Target, an RNA-binding protein from Cytophagales (possibly a single domain): MLKSFNIEQKFNETNLINSWERVMGLAIAKRTTKIYIKDKKLYVHLSSAPLRHELNMSKNKILVLLAKEFGQPIVNEVILL

Starting antibody Fv, heavy chain (HC) and light chain (LC): VH: QVQLVQSGAEVKKPGASVKVSCKASGYLFTVSEMHWVRQAPGQRPEWMGWIEILDLETKYSQKFQDRVNLTRDTSASTVFMELINLRFEDTAIYYCIRDANGDPWGQGTLVTVSS VL: EIVLTQSPLSLPVTLGQPASISCRSSQDLVDENGNTYLNWFQQRPGQSPRRLIYKASLRDSGVPDRFSGSGSGTDFTLRISRVEAEDIGVYYCMQYLDDPITFGQGTRLEIK

Predicted complex (target, then binder):
């Protein structure tokens, strides 16, 4: 039971990362240098300071877009670096 | 879901101008690019240019650079394409497209230039 | 500018049979990171183009699995494993490596 739950969560996290460009668009994806999930937090490294600033003001919208795409919240926070 | 909804068809005389709107929804409009292409009857699509929303940077194809202008209204999530000094050969369907990779396209706006 | 050349330009196919469409680029479309800037679009009569394949081989959401893309560098192929009546239309390849973005001539798929 616990093992099946952890497998499903990790599968969903992998799908989120692989879908980043499709969900967020090419402009954001091509400026993303590193992306990973740890403890249900999505860490996104960006090569553009103006983009990082704008996305920091839109974190809740990012979370909504991701949750809508996967039918459930996969992550509960977005950390922009 | 991501949607691009364009303004309706237009009929114009040669020498006039046209302004086509493209309203976006379902994604982070401010951190995106909007591209414009046109498709004359029976022809392949032809790229006209793009606008980067965040910093209001534009780039136009050499063919159109003297006649096309791209602008945006961030509060309305809308991009505008204006084409001036219209000619008969400008008769085409004009499309907005999110980002360079073509996903999605607007429904298209037929612009007919006739006397 | 990068030229894309499609073949064939007209493709009559029997329902249920496979179809293949070729796109050749005048330049290599792969960047230093291995990303390929070639997409395939379907345009049904009277409709706007719909993206089928992006990055040469990745199928878009909601695209039937009978559509597949392959190739790298300068030579690319769109394959339909079993043609259905709703597949009638014009198919375009498009490159977005460099401005201006350019399209192939289109391949008109028709049912015999």
């Amino acid at each position: 039971m616990l093992k099946s739950f952890n497998i499903e969560q990790k599968f969903n996290e992998t799908n989120l990362i692989n879908s980043w460009e499709r969900v967020m668009g090419l402009a954001i994806a091509k400026r993303t240098t590193k992306i990973y999930i740890k403890d249900k937090k999505l860490y996104v490294h960006l090569s553009s300071a103006p983009l990082r600033h704008e996305l920091n003001m839109s974190k809740n919208k990012i979370l909504v877009l991701l949750a809508k795409e996967f039918g459930q919240p996969i992550v509960n926070e977005v950390i922009l670096l | 879901q991501v949607q691009l909804v364009q303004s309706g068809a237009e009929v114009k005389k040669p020498g006039a101008s046209v302004k086509v709107s493209c309203k976006a929804s379902g994604y982070l409009f401010t951190v995106s690019e909007m591209h414009w292409v046109r498709q004359a009857p029976g022809q392949r699509p032809e790229w006209m240019g793009w606008i980067e929303i965040l910093d209001l940077e534009t780039k136009y194809s050499q063919k159109f650079q003297d006649r096309v202008n791209l602008t945006r209204d961030t509060s309305a999530s809308t991009v505008f394409m204006e084409l001036i000094n219209l000619r008969f050969e400008d008769t085409a369907i004009y499309y907005c497209i999110r980002d360079a990779n073509g996903d999605p396209w607007g429904q298209g706006t037929l612009v007919t230039v006739s006397s | 500018e990068i030229v894309l050349t499609q073949s064939p330009l007209s493709l009559p196919v029997t329902l249920g049979q496979p179809a293949s469409i070729s796109c050749r680029s005048s330049q290599d479309l792969v960047d230093e990171n291995g990303n390929t800037y070639l997409n395939w679009f379907q345009q049904r009569p009277g409709q706007s183009p719909r993206r089928l394949i992006y990055k040469a081989s990745l199928r878009d959401s909601g695209v039937p699995d009978r559509f597949s893309g392959s190739g790298s560098g300068t030579d690319f192929t769109l394959r339909i494993s079993r043609v259905e009546a709703e597949d009638i239309g014009v198919y375009y390849c498009m490159q977005y490596l460099d401005d201006p973005i350019t399209f192939g001539q289109g391949t008109r798929l028709e049912i015999k």

The site was mostly helical, with nonpolar residues such as Met24, Leu26, Ile28 and Leu51 among charged Glu21, Lys30, Arg31 and Glu54. All structures and binding effects here came from computational prediction, not experiment. Numbering ran sequentially along each chain, and residues without HC or LC belong to the target.

Trial 1 changed HC tyrosine 27 to arginine, HC arginine 98 to alanine and LC tyrosine 96 to phenylalanine. HC Tyr27 had grazed Lys61 and Leu65, HC Arg98 had skimmed Arg22 and Val23, and LC Tyr96 had rested on Leu26. Introducing these mutations sharply lowered predicted affinity. No reliable complex emerged; a new positive charge near Lys61 was one possible cause.

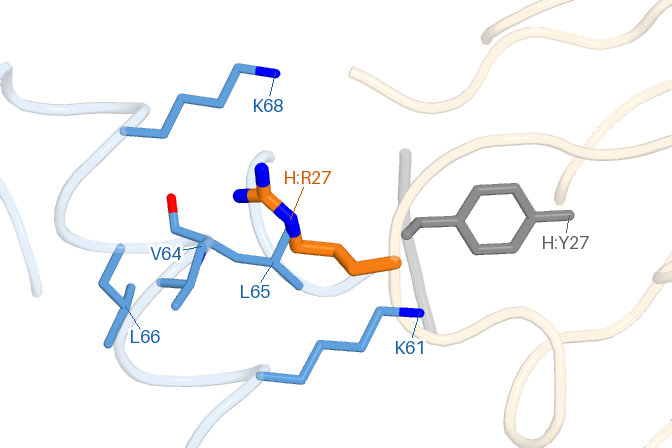
HC tyrosine 27 to arginine overlaid on the parent pose near Lys61 and Leu65, with the old side chain gray, the new orange and target residues blue. Each close-up shows one of several predicted models, with close polar atoms joined by dashes; the text follows the consensus of the predictions, so the two can differ.

Trial 2 changed HC threonine 30 to serine and HC valine 31 to alanine. HC Thr30 had hydrogen-bonded to Glu54, while HC Val31 had touched Ile28, Leu51, Glu54 and Leu55. With both in place, predicted affinity rose, and this became the parent sequence. Serine kept the hydrogen bond, while alanine retained only Ile28. HC Leu28 gained Ser58 and HC Glu33 gained Ala27, suggesting that smaller side chains let CDR-H1 settle more comfortably.

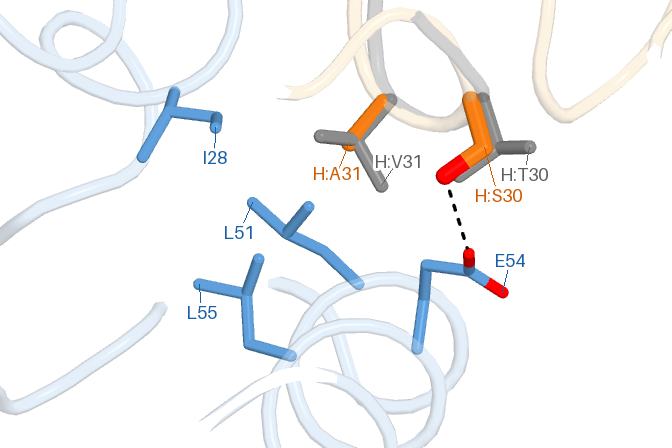
HC threonine 30 to serine and valine 31 to alanine beside Ile28, Leu51 and Glu54.

Trial 3 changed HC glutamate 33 and HC aspartate 99 to valine. The glutamate had touched Ala27 and formed a salt bridge with Lys30; the aspartate had lain against Gly25 and Leu26, hydrogen-bonding to the latter's backbone. Scoring the pair suggested much poorer binding, with no dependable pose. Valine could replace neither polar interaction, though their separate costs were unknown.

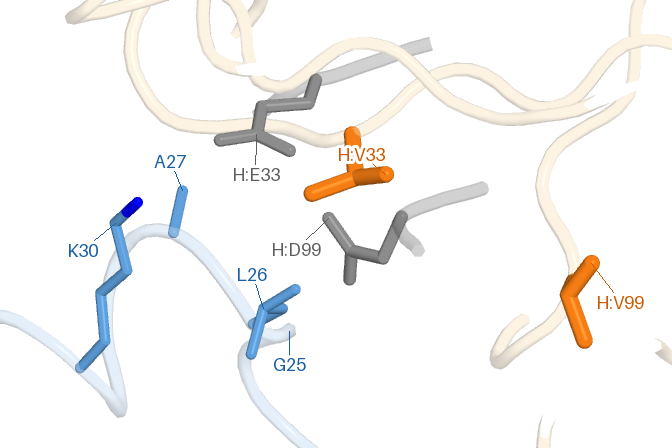
HC glutamate 33 and aspartate 99 to valine near Leu26, Ala27 and Lys30.

Trial 4 changed HC serine 30 to asparagine, HC glutamate 33 to tryptophan and LC tyrosine 96 to tryptophan. Their partners had been Glu54, Ala27 with Lys30, and Leu26, respectively. Introducing them lowered predicted affinity. Those partners stayed in contact, but the Lys30 salt bridge became mere packing, a plausible cost. LC Tyr54 also replaced HC Asn101 in hydrogen-bonding to Glu21.

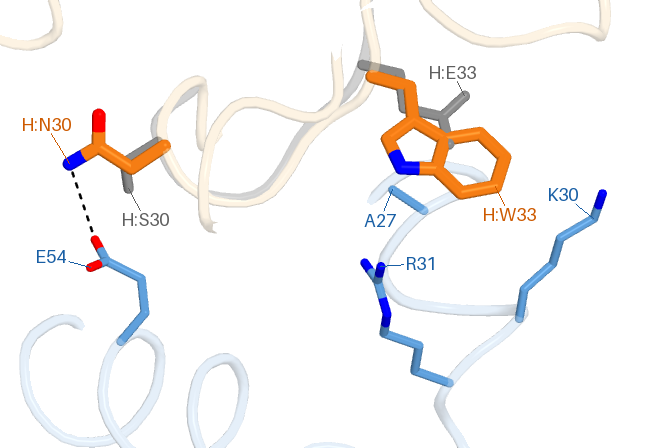
HC serine 30 to asparagine and glutamate 33 to tryptophan near Ala27, Lys30 and Glu54.

Trial 5 changed HC aspartate 55 to glutamate, HC aspartate 99 to glycine and LC isoleucine 101 to leucine. Only HC Asp99 had made steady contact, with Gly25 and Leu26. Predicted affinity held about level, and the parent sequence stayed. Glycine lost those contacts and the HC Glu52 salt bridge to Arg31 disappeared, while HC Glu55 reached Pro50 and HC Asn101 met Leu26. Gains and losses may have cancelled.

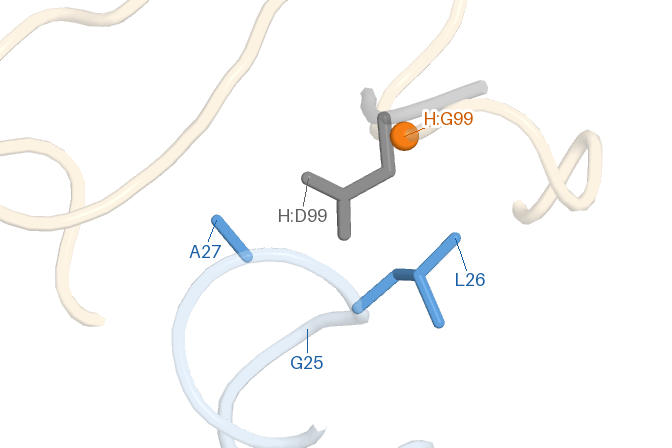
HC aspartate 99 to glycine beside Gly25, Leu26 and Ala27.

Trial 6 changed HC serine 30 to asparagine, HC serine 32 to tryptophan and LC aspartate 60 to serine. HC Ser30 had hydrogen-bonded to Glu54; the others had brushed Ala27 and Arg22, respectively. Scoring suggested far poorer binding, and the model could not place the antibody confidently. Since the asparagine had permitted a pose in trial 4, crowding by tryptophan was a likelier suspect.

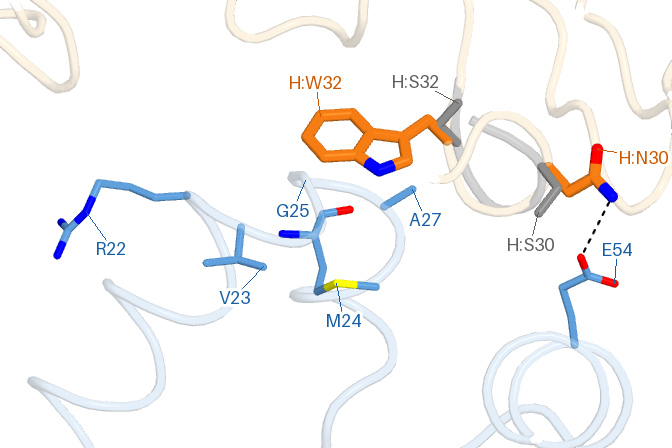
HC serine 30 to asparagine and serine 32 to tryptophan near Gly25, Ala27 and Glu54.

Trial 7 changed HC tyrosine 27 to glycine, HC leucine 28 to lysine and HC asparagine 101 to histidine. The tyrosine's backbone had hydrogen-bonded to Lys61, the leucine had contacted Met24 and Ser58, and the asparagine had hydrogen-bonded to Glu21. Introducing the set greatly reduced predicted affinity, leaving the pose uncertain. Lysine probably suited the largely nonpolar patch poorly, and glycine may have loosened the loop.

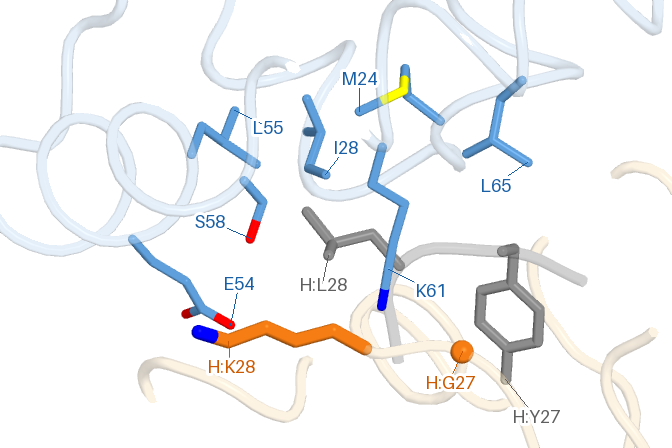
HC tyrosine 27 to glycine and leucine 28 to lysine near Met24, Ser58 and Lys61.

Trial 8 changed HC leucine 28 to isoleucine, HC glutamate 52 to aspartate and HC aspartate 55 to tyrosine. HC Leu28 had touched Met24 and Ser58, HC Glu52 had paired with Arg31, and HC Asp55 had lacked a steady partner. With these mutations, predicted affinity rose, giving a new parent sequence. Isoleucine nestled against Met24, Lys61 and Leu65, and aspartate preserved the salt bridge. Tyrosine lay against Arg31 and hydrogen-bonded to Ser48, plausibly helping through both ring and hydroxyl, although no mutation was tested alone.

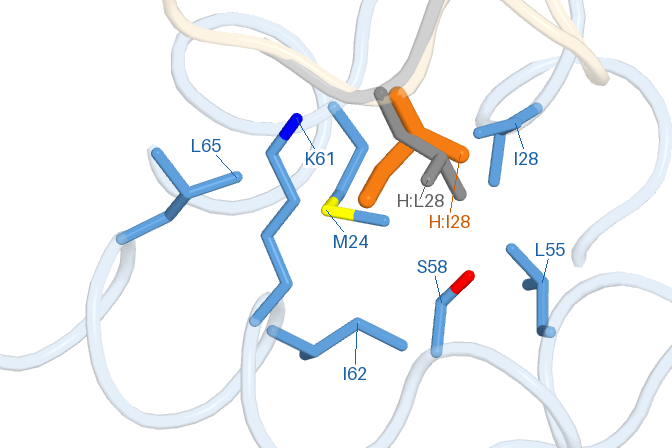
HC leucine 28 to isoleucine among Met24, Lys61 and Leu65.

Trial 9 changed HC leucine 54 to tyrosine, HC arginine 98 to histidine and LC leucine 58 to glutamate. HC Leu54 had sat against Pro50, Leu51 and Glu54, HC Arg98 had hydrogen-bonded to the Arg22 backbone, and LC Leu58 had grazed Asn18. Scoring pointed to much poorer binding, without a trustworthy pose. Tyrosine may have been too bulky, or histidine too short.

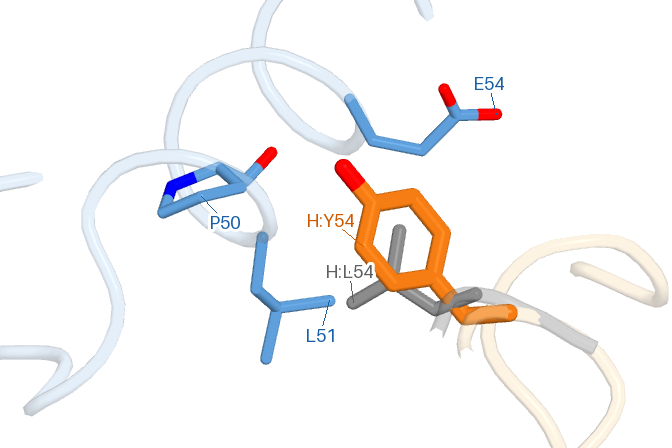
HC leucine 54 to tyrosine beside Pro50, Leu51 and Glu54.

Trial 10 changed HC serine 32 to isoleucine and HC aspartate 52 to tryptophan. The serine had brushed Ala27, and the aspartate had paired with Arg31. Introducing both lowered predicted affinity. Isoleucine found no steady partner, and tryptophan touched Arg31 without complementing its charge. HC Ile28 traded Met24 and Leu65 for Ser58, HC Tyr27 gained Met24, and the Lys30 salt bridge broke. Losing both charge pairs probably mattered.

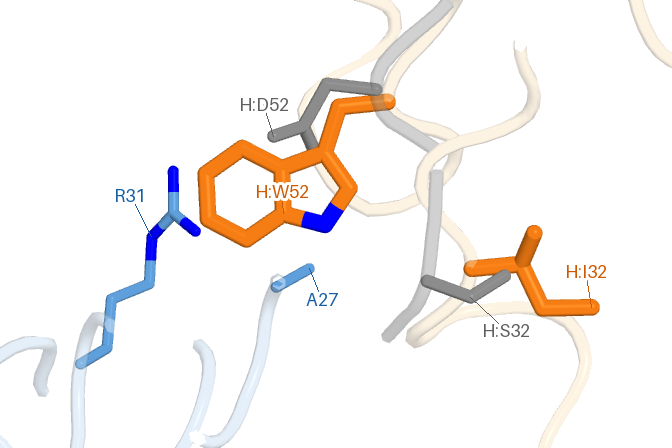
HC serine 32 to isoleucine and aspartate 52 to tryptophan near Ala27 and Arg31.

Trial 11 changed HC leucine 54 to asparagine and LC tyrosine 54 to leucine. The leucine had covered Pro50, Leu51 and Glu54; the framework tyrosine had skimmed Asn18 and Arg22. With this pair, predicted affinity fell steeply. Asparagine only grazed its predecessor's partners, and LC Leu54 just reached Glu21. Lost hydrophobic packing likely outweighed new contacts from HC Ile28 to Ser58 and HC Arg98 to the Val23 backbone.

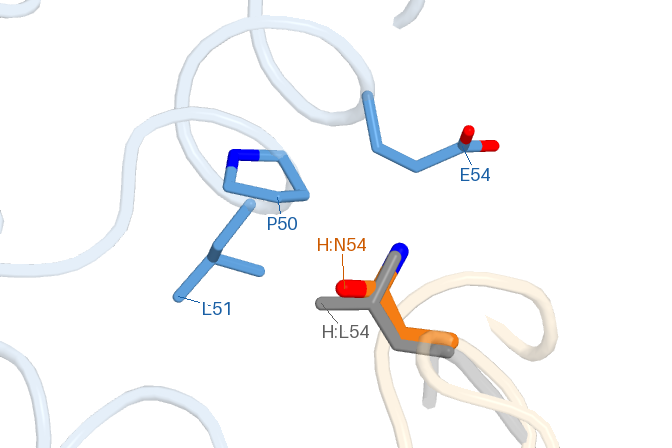
HC leucine 54 to asparagine beside Pro50, Leu51 and Glu54.

Trial 12 changed HC glycine 26 to valine and LC leucine 58 to tryptophan, which had lightly touched Leu65 and Asn18, respectively. Scoring suggested poorer binding. Valine still only brushed Leu65, tryptophan made no lasting contact, and the HC Tyr27 backbone bond to Lys61 vanished. Glycine may have allowed a loop shape that valine resisted.

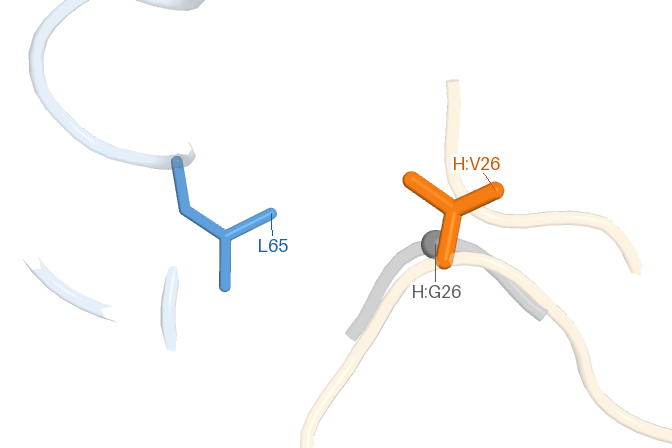
HC glycine 26 to valine near Leu65.

Trial 13 changed HC alanine 31 to lysine and HC glutamate 33 to tryptophan. Alanine had rested on Ile28, and glutamate had touched Ala27 and paired with Lys30. Introducing them sharply lowered predicted affinity, and no convincing pose remained. Beyond the removed charge pair, lysine probably crowded a nonpolar spot.

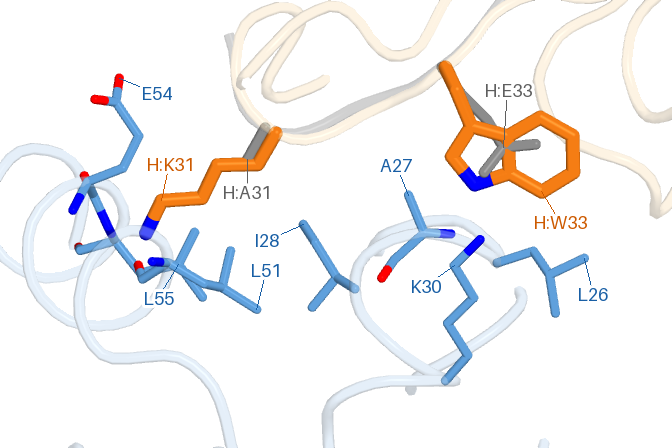
HC alanine 31 to lysine and glutamate 33 to tryptophan overlaid on the parent pose near Ile28, Lys30 and Leu51.

Trial 14 changed LC glutamate 32 to serine, LC tyrosine 37 to leucine and LC leucine 58 to asparagine. Only LC Leu58 had touched the target, faintly, at Asn18. With these, predicted affinity rose, and the variant became the parent sequence. None of the new residues made steady contact, so the contacts left the gain unexplained.

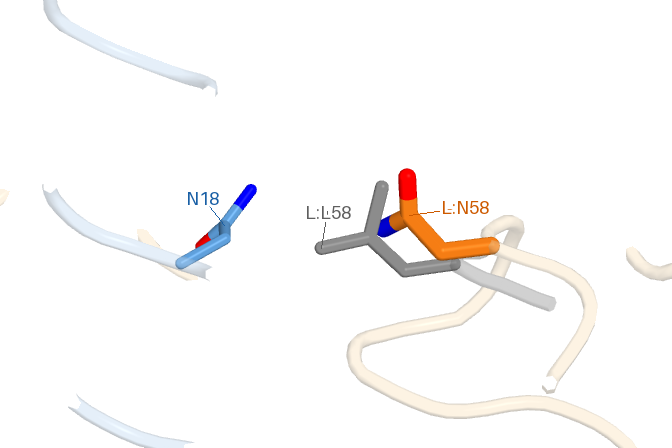
LC leucine 58 to asparagine near Asn18.

Trial 15 changed HC aspartate 99 to glycine and LC alanine 56 to valine. The aspartate had touched Leu26 and hydrogen-bonded to its backbone; the alanine had lacked a steady partner. Scoring suggested better binding, and both were kept. Neither new residue held a contact, but HC Arg98 met Gly25 and HC Asn101 met Leu26. Glycine may have freed CDR-H3 to settle, although with different accompanying mutations in trial 5 it brought no net gain.

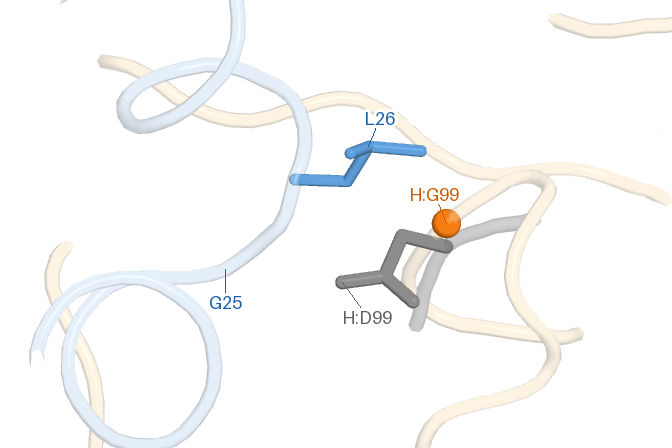
HC aspartate 99 to glycine beside Gly25 and Leu26.

The best design combined trials 2, 8, 14 and 15, and was predicted to bind far better than the start: VH: QVQLVQSGAEVKKPGASVKVSCKASGYIFSASEMHWVRQAPGQRPEWMGWIDILYLETKYSQKFQDRVNLTRDTSASTVFMELINLRFEDTAIYYCIRGANGDPWGQGTLVTVSS VL: EIVLTQSPLSLPVTLGQPASISCRSSQDLVDSNGNTLLNWFQQRPGQSPRRLIYKVSNRDSGVPDRFSGSGSGTDFTLRISRVEAEDIGVYYCMQYLDDPITFGQGTRLEIK

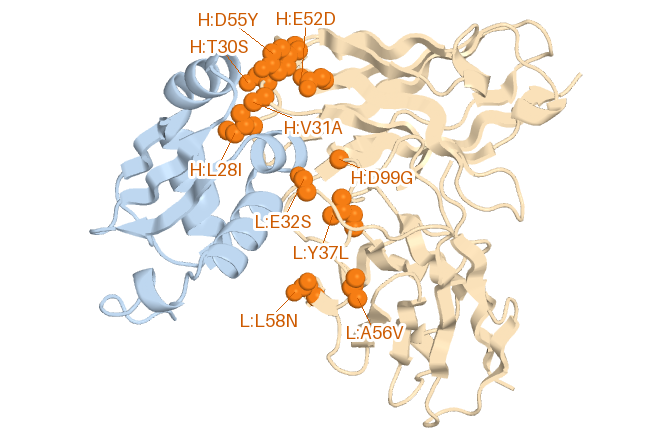
The final complex, with the target pale blue, the antibody pale orange and side chains differing from the start as orange spheres.

Overall, the predictions favored aliphatic side chains at HC 28, against Met24 and Leu65, and HC 54, against Pro50 and Leu51. They favored acids at HC 33 and 52 for Lys30 and Arg31, tyrosine at HC 55 for Arg31 and Ser48, serine at HC 30 for Glu54, and alanine at HC 31 for Ile28. The interface also rested on HC Tyr27 at Lys61, HC Arg98 at the Arg22 backbone, HC Asn101 and LC Lys55 at Glu21, and LC Tyr96 at Leu26. HC 99 needed no side chain.

With the caveat that mutations always came in groups, the predictions argued against added bulk at HC 26 and 31 to 33, loss of the acids at HC 33 and 52, and polar or charged residues on the nonpolar patches.